# Nanobody designs against a clostridial zinc ribbon domain-containing protein

Target, a zinc ribbon domain-containing protein from Clostridia: MKNIKNKIETIKNDIIKVNNKEYKDIFNNILSVLDDLSKVTEELIVRQESLEENIQYLDEDVTGLQDELFEEVTIEDLIEMDDEFVEINCKNCNKSLFVEKESIDNNKNIPCPFCHNDAI

Starting nanobody, numbered sequentially: QWQLVESGGGLVQAGGSLRLSCTASGFPLRNLDVGWYRQTAGNEREWVAFIESGGTTEYADSVKGRFTISRDNAKNTVYLQMNSLKPEDTAVYYCAAFLISRGPPVLVRLYWGQGTPVTVSS

Predicted structure:
């Protein structure tokens, strides 16, 4: 990038030495196009850097939101559910569990989360 | 709509390996305990492996040393890596997720997958 600007400046200095007016006019028109392209290229580089920075911020924001959402999946999900719970005692480890009635009605096997054997 | 979906089952030769996946949609697995169970025709489901939300794992004696359960909370998935497979490991494998309240009373909500068949040929 600095190399392009240096090359353009060198060309500007070389054009000053040209004696033929028609050639000088042609070279100045070409140089004007090169200057315009250089400016557009610099603007694109700055836009790309800004986009990369914005992508990094979005990635950090998404990670933070995911952490907050997963921490909120707790007891409140169970308590506020419109589900009916039934008390059972695990036949193997004898722990008292309140199991969702739909889980019992829909399944013949209710494994105990503590001993891993069928609780009923 | 809340669902658990198992995948990765299939046919494999004895001594081979398979990796089963249990992926949740509609709810996060991060804070849930997850177990793998298997069932052969005419028998009750047998516990295979269990992973707590905190990462603690347990295995049935029949698979200890051969199977590894792990979780990837970013992908909302629990894996069962099955190595050194035997014909006796042939079954339909199910995952189950447990939403457990700790207080008295202990509340449990259970989610089952639909199962993925595994066949180990001799």
């Amino acid at each position: 990038m600095k190399n392009i600007k240096n090359k353009i400046e060198t060309i500007k200095n070389d054009i000053i030495k040209v004696n033929n007016k028609e050639y000088k006019d042609i070279f100045n028109n070409i140089l004007s196009v090169l200057d315009d392209l250089s400016k557009v290229t610099e603007e694109l580089i700055v836009r790309q850097e800004s986009l990369e920075e914005n992508i990094q911020y979005l990635d950090e924001d998404v990670t933070g939101l995911q952490d907050e959402l997963f921490e909120e999946v707790t007891i409140e999900d169970l308590i506020e559910m419109d589900d009916e719970f039934v008390e059972i005692n695990c036949k193997n480890c004898n722990k008292s569990l309140f199991v969702e009635k739909e889980s019992i009605d829909n399944n013949k096997n209710i494994p105990c989360p503590f001993c891993h054997n069928d609780a009923i | 709509q809340w669902q658990l979906v198992e995948s990765g089952g299939g046919l494999v030769q004895a001594g081979g390996s398979l990796r089963l996946s249990c992926t949740a949609s509609g709810f996060p697995l991060r804070n849930l305990d997850v177990g793998w169970y298997r069932q052969t025709a005419g028998n009750e489901r047998e516990w295979v492996a269990f992973i707590e939300s905190g990462g603690t794992t347990e295995y049935a004696d029949s698979v200890k040393g051969r199977f590894t359960i792990s979780r990837d909370n970013a992908k909302n998935t629990v894996y069962l890596q099955m190595n050194s497979l035997k014909p006796e490991d042939t079954a339909v494998y199910y995952c189950a997720a447990f939403l457990i309240s700790r207080g008295p009373p202990v509340l449990v909500r259970l989610y089952w997958g639909q199962g993925t068949p595994v066949t180990v040929s001799s």

All structures and changes in binding described here are computed rather than measured.

## P28D+L110V

Binder Pro28 in CDR1 rests on target Phe70, while Leu110 in CDR3 touches target Ile110 and makes a backbone hydrogen bond to target Ser103. Carrying both substitutions, the binder is predicted to bind worse than the starting sequence, which remains the parent. No reliable pose emerges to show which is responsible.

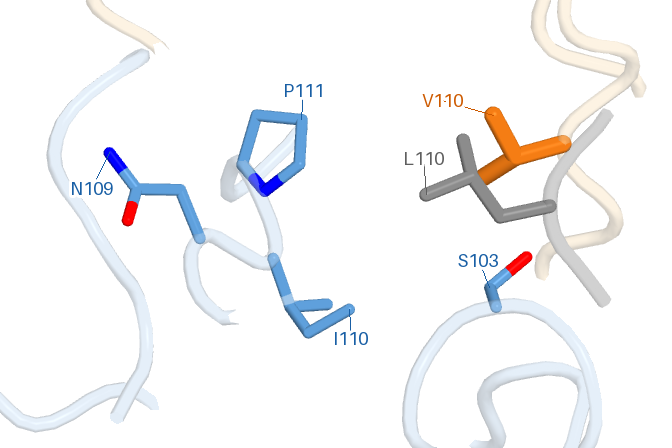
L110V near target Ser103, Ile110 and Pro111, with the old side chain gray, the new one orange and target residues blue. Each close-up shows one of several predicted models, with close polar atoms joined by dashes; the text follows the consensus of the predictions, so the two can differ.

## L99D

Leu99 in CDR3 lies against target Leu78. With aspartate there, predicted affinity stays about level with the parent sequence, which is retained. Asp99 finds no steady partner, and the pose shifts, losing contacts with target Phe70, Asp67 and Asp83. Why these losses cost so little is unclear.

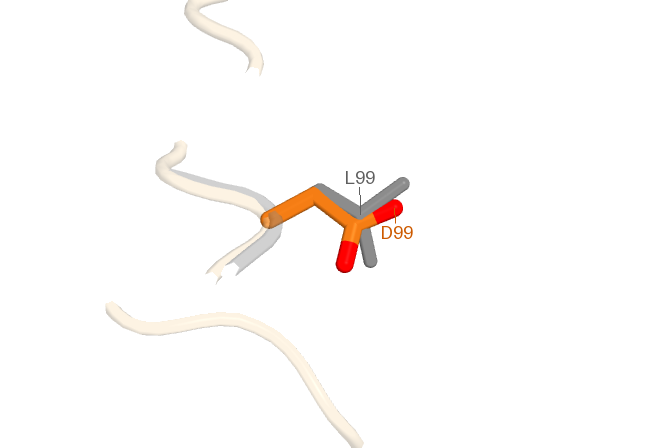
L99D, with the old binder laid onto the new pose and no target residue near enough to draw.

## N31D+L99P+P105A+R109Y

Asn31 in CDR1 has no steady partner. In CDR3, Leu99 touches target Leu78, Pro105 touches target Phe98, and Arg109 forms salt bridges with target Asp83 and Glu100. This design looks like a step backward in the prediction and is dropped. Its pose is uncertain, though removing one proline and adding another may distort the loop.

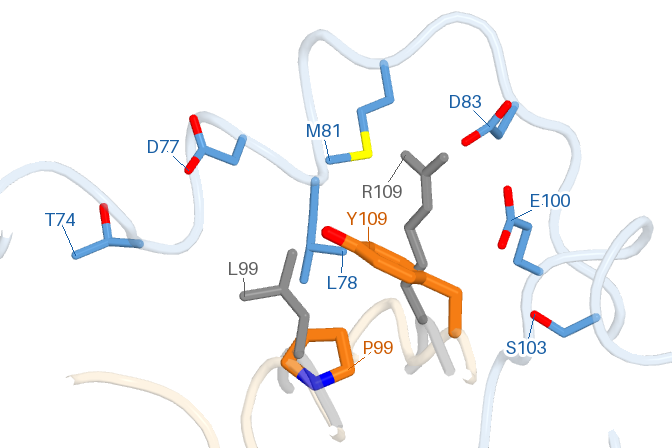
R109Y and L99P laid onto the earlier pose, near target Leu78, Asp83 and Glu100.

## R109V

Binder Arg109, paired with target Asp83 and Glu100, now changes alone. Under R109V, modelled binding is essentially unaffected, and the parent sequence stays. Valine cannot form salt bridges, so these may be dispensable here, but the pose is too uncertain to confirm it.

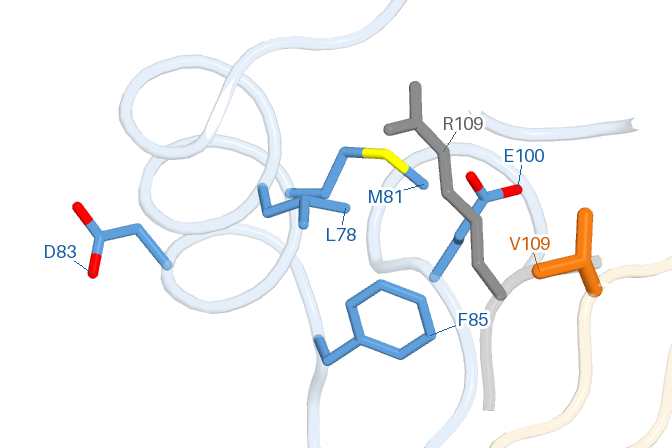
R109V near target Leu78, Asp83 and Glu100.

## F50L+E58Q+S101R+P105W

In CDR2, Phe50 covers target Pro113 and His116, and Glu58 hydrogen-bonds to that histidine. In CDR3, Ser101 grazes target Ile75 and Pro105 meets target Phe98. Compared with the parent sequence, the design shows a predicted loss of affinity and is set aside. Without a dependable pose, the cause stays open.

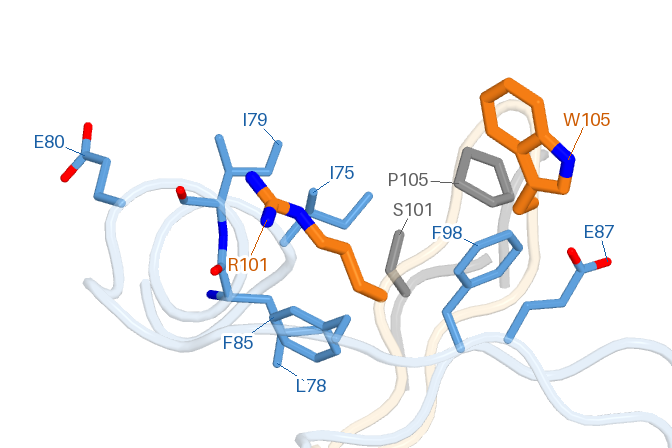
S101R and P105W laid onto the earlier pose, near target Ile75, Phe85 and Phe98.

## E58D+L99K+S101T+L107I

Binder Glu58 bonds to target His116, Leu99 touches target Leu78, Ser101 brushes target Ile75, and Leu107 lies on target Phe85 and Phe98. With these four substitutions, predicted binding is impaired, so none is kept. The binder cannot be placed reliably enough to explain why.

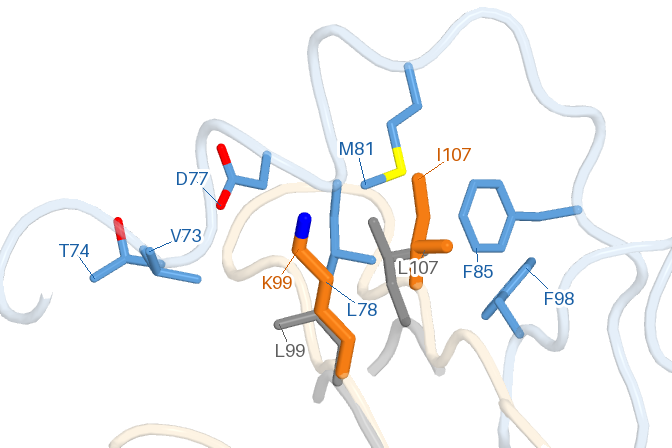
L107I and L99K laid onto the earlier pose, near target Leu78, Phe85 and Phe98.

## F50Y+V108M

Binder Phe50 sits on target Pro113 and His116, while Val108 in CDR3 pairs backbone to backbone with target Phe98 and Glu100. Computed affinity improves, and this becomes the parent sequence.

Tyr50 keeps the same partners. Met108 preserves the backbone bonds and reaches target Val99 and Pro113, and contacts appear elsewhere with target Val73 and Asn109. The longer methionine plausibly fills hydrophobic space that valine cannot, although neither substitution is tested alone.

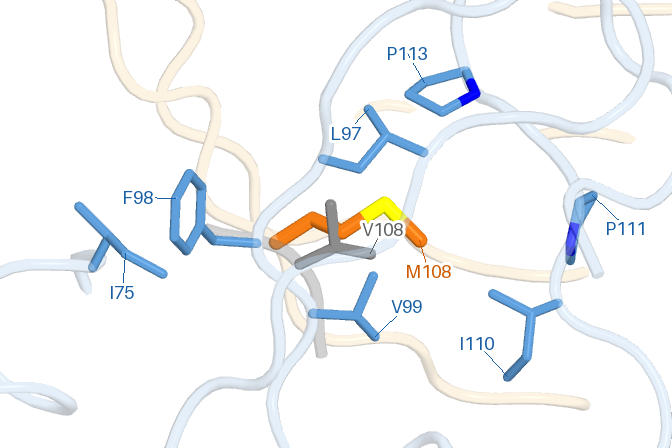
V108M among target Leu97, Phe98, Val99 and Pro113.

## L107Y

Binder Leu107 now contacts target Ile75, Phe85 and Phe98. The L107Y design looks like an improvement in the model and is carried forward. Tyr107 holds all three contacts and adds target Ile79, probably because its larger ring spans more of the hydrophobic surface between the target's helix and strands.

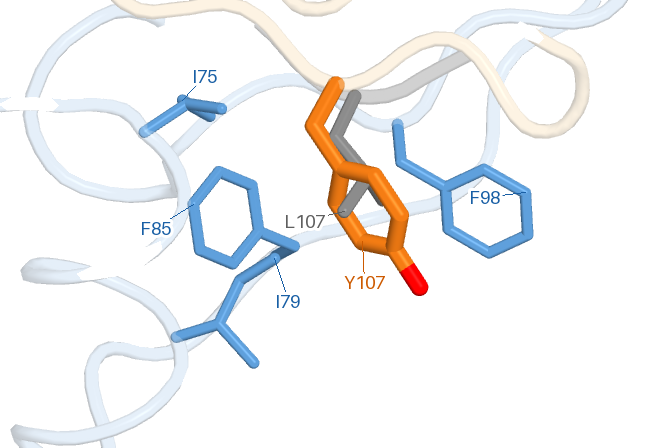
L107Y against target Ile75, Ile79, Phe85 and Phe98.

## Y107M

Binder Tyr107 spans target Ile75, Ile79, Phe85 and Phe98. Under Y107M, predicted binding is worse, so tyrosine stays. Met107 loses target Ile75, and contacts elsewhere with target Glu72, Val73 and Thr74 disappear. Hydrophobicity alone seems insufficient, and a broad, rigid ring may fit better than a flexible chain.

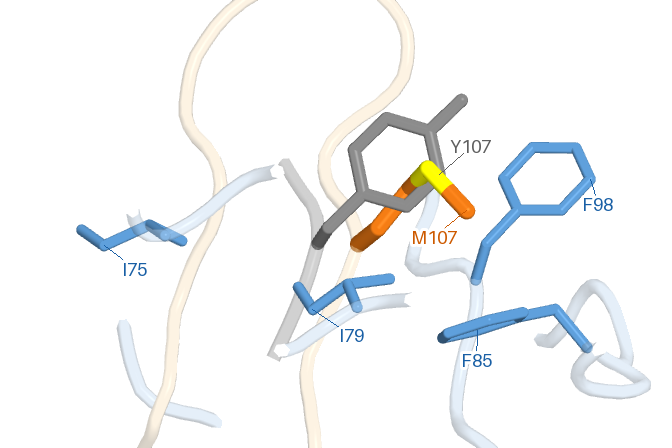
Y107M against target Ile75, Ile79, Phe85 and Phe98.

## F98L

The binder's own Phe98, in CDR3, touches target Pro111. With leucine there, the binder shows no real change in expected affinity, and the parent sequence stands. Leu98 adds target Pro113 while binder Tyr50 loses it, which suggests that packing is largely redistributed.

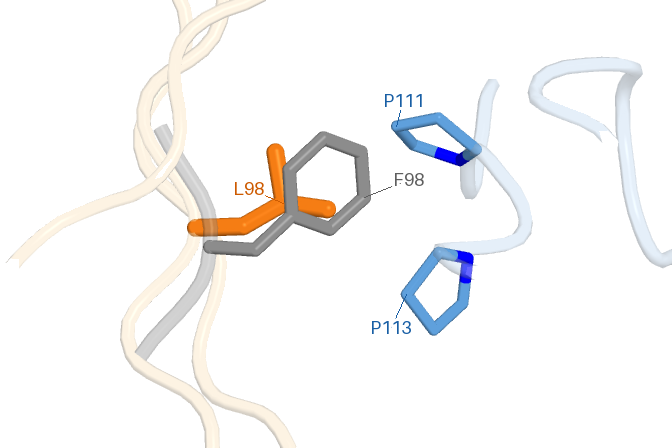
F98L beside target Pro111 and Pro113.

## R30Y+N31Y+F98L+Y107F

In CDR1, Arg30 forms salt bridges with target Asp67 and Glu72, and Asn31 hydrogen-bonds to that glutamate. Binder Phe98 touches target Pro111, and Tyr107 covers the hydrophobic patch around target Phe85. Carrying these substitutions, the binder is impaired in modelled binding and is not kept.

The pose shifts, neither new tyrosine finds a steady partner, and Phe107 loses target Ile75 and Ile79. Since F98L alone is about neutral, the lost polar contacts or reduced packing at 107 are likelier causes.

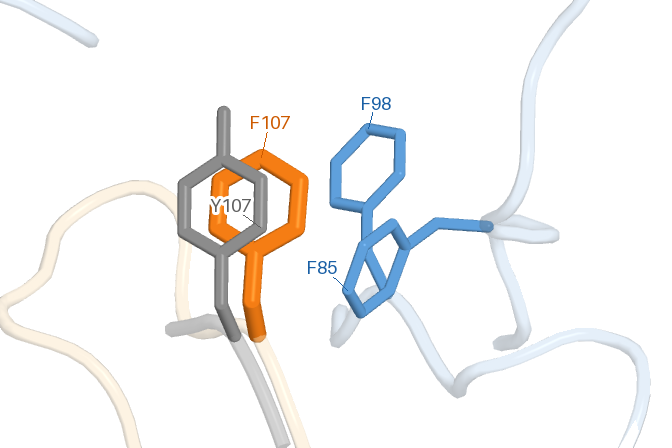
Y107F near target Phe85 and Phe98, with the old binder laid onto the new pose.

## E58D+L110Y

Binder Glu58 hydrogen-bonds to target His116. Binder Leu110 contacts target Ile110 and Pro111 and bonds through its backbone to target Ser103. Predicted affinity declines from the parent sequence, which stays. The shorter Asp58 scarcely reaches the histidine, and Tyr110 touches the serine without bonding to it. Losing either hydrogen bond could contribute.

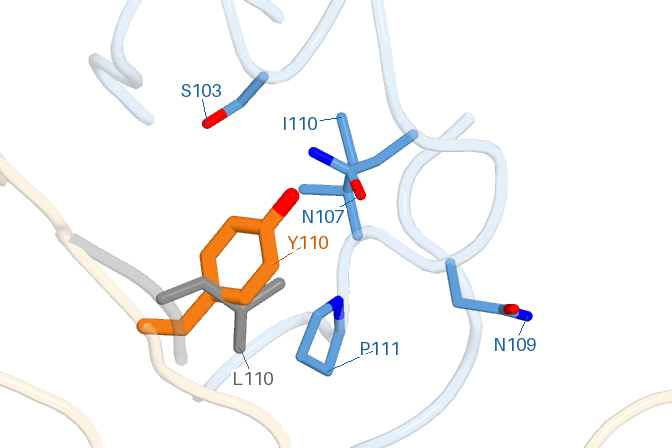
L110Y near target Ser103, Ile110 and Pro111.

## E58D+F98L+L99D+S101Y

Binder Glu58 bonds to target His116, and binder Phe98 meets target Pro111. Along CDR3, Leu99 now rests on target Thr74 and Ile75, and Ser101 only skims that isoleucine. This design looks like a gain in predicted binding and becomes the parent sequence.

Asp99 hydrogen-bonds to the backbone of target Ile75, and Tyr101 lies against target Glu76 and Ile79. Asp58 still touches the histidine, Leu98 adds target Pro113, and framework Glu44 gains a salt bridge to target Lys91. Aspartate suits the exposed backbone amides near a helix's start, but L99D alone was neutral earlier, as was F98L. The benefit may come from Tyr101 or from the combination.

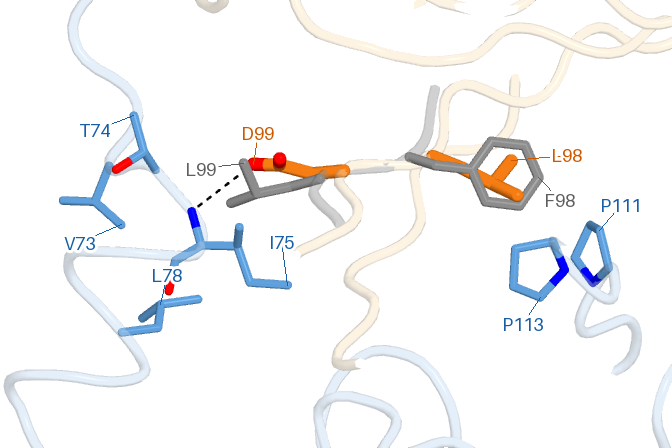
L99D and F98L near target Thr74, Ile75, Pro111 and Pro113.

## F27M+D58Y+A96L+P105T

Phe27 in CDR1 contacts target Glu72, and binder Asp58 contacts target His116. In CDR3, Ala96 grazes target Pro111 and Pro105 rests on target Phe98. Under these substitutions, computed binding is far worse, and the design is dropped.

Met27 has no steady partner, while the other three touch the same target residues as before. Framework contacts with target Lys91, Asn109 and the His116 backbone vanish. Added bulk at 58 or 96 may displace that face of the binder, though no substitution is isolated.

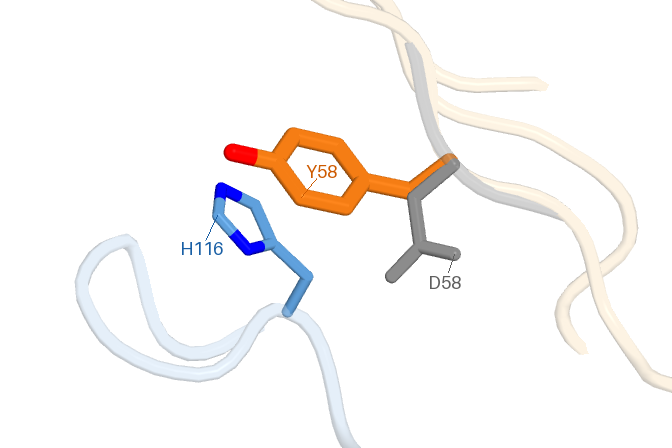
D58Y beside target His116, with the old binder laid onto the new pose.

## F27W+R30S+D58K+Y111F

Binder Phe27 and, faintly, Tyr111 touch target Glu72. Binder Arg30 pairs with target Asp67, and Asp58 meets target His116. The design shows about the same predicted affinity as the parent sequence, which is retained. Trp27 and Lys58 keep their partners, while Ser30 and Phe111 have no steady ones. Tolerance of a charge reversal suggests that position 58 need not be acidic.

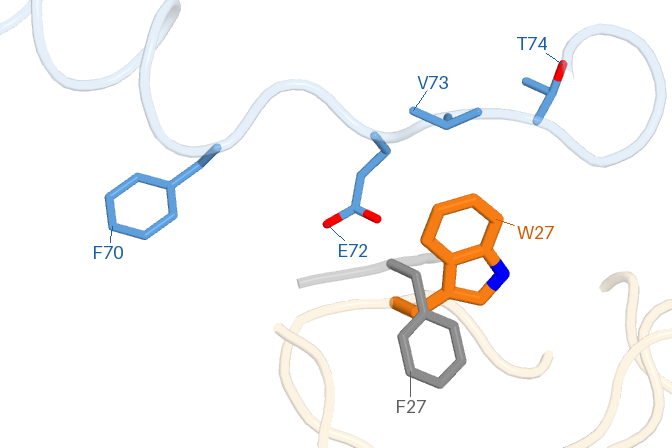
F27W near target Phe70, Glu72 and Val73.

## R109K

Binder Arg109 now forms salt bridges with target Glu72 and Glu100, touches target Leu78 and bonds to the backbone of target Val73. Carrying R109K, the binder is improved in predicted binding, and the substitution is kept. Lys109 retains both salt bridges and the packing but loses the hydrogen bond, while binder Trp2 gains contact with target Glu72. Lysine may fit more easily between the acids, but the contacts do not clearly explain the gain.

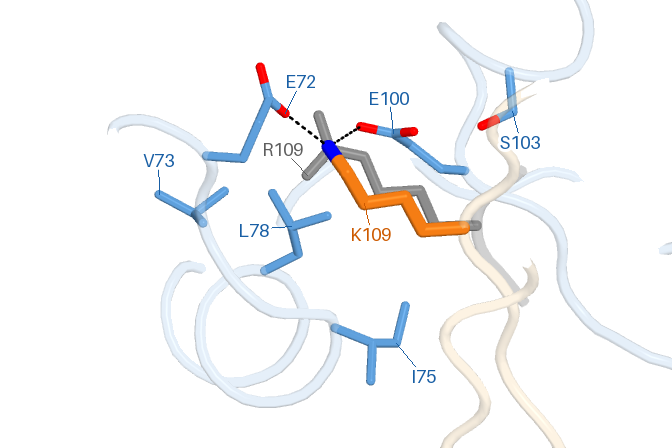
R109K among target Glu72, Val73, Leu78 and Glu100.

## What the target wants from a binder

The best design carries F50Y+E58D+F98L+L99D+S101Y+L107Y+V108M+R109K. It is predicted to bind far better than the start, with moderate confidence in its modelled interface.

Final sequence: QWQLVESGGGLVQAGGSLRLSCTASGFPLRNLDVGWYRQTAGNEREWVAYIESGGTTDYADSVKGRFTISRDNAKNTVYLQMNSLKPEDTAVYYCAALDIYRGPPVYMKLYWGQGTPVTVSS

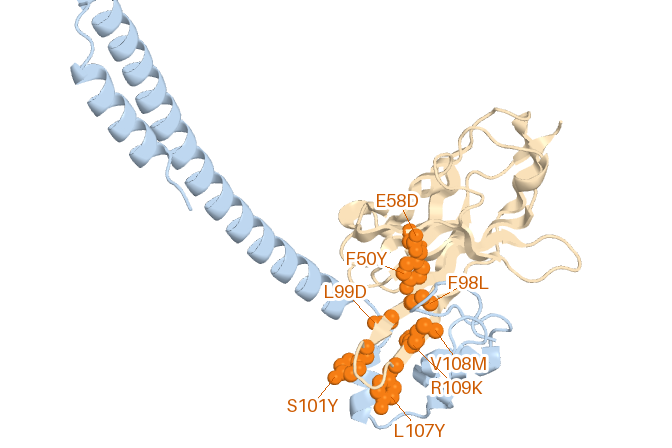
The final complex, with the target pale blue, the binder pale orange and side chains that differ from the start as orange spheres.

The predictions favor a CDR3 whose positions 106 and 108 pair with the target backbone at Phe98 and Glu100, flanked by hydrophobic packing. The clearest side-chain preferences are tyrosine over leucine or methionine at 107, and lysine over arginine at 109, although valine's early tolerance leaves the need for charge there uncertain. Binder Met108 with Tyr50, and Asp99 with Tyr101 against the target helix, are favored only as parts of combinations.

Around this core, the models support keeping binder Leu110 against target Ile110 and Pro111, and the aromatic residues at binder positions 37, 47, 50 and 112 along the target loop from Pro111 to His116. Position 98 accepts phenylalanine or leucine. On weaker evidence, drawn from combined substitutions, the predictions argue against replacing binder Pro105 or Leu110, putting tyrosines at both 30 and 31, or adding bulk at 58 and 96 together.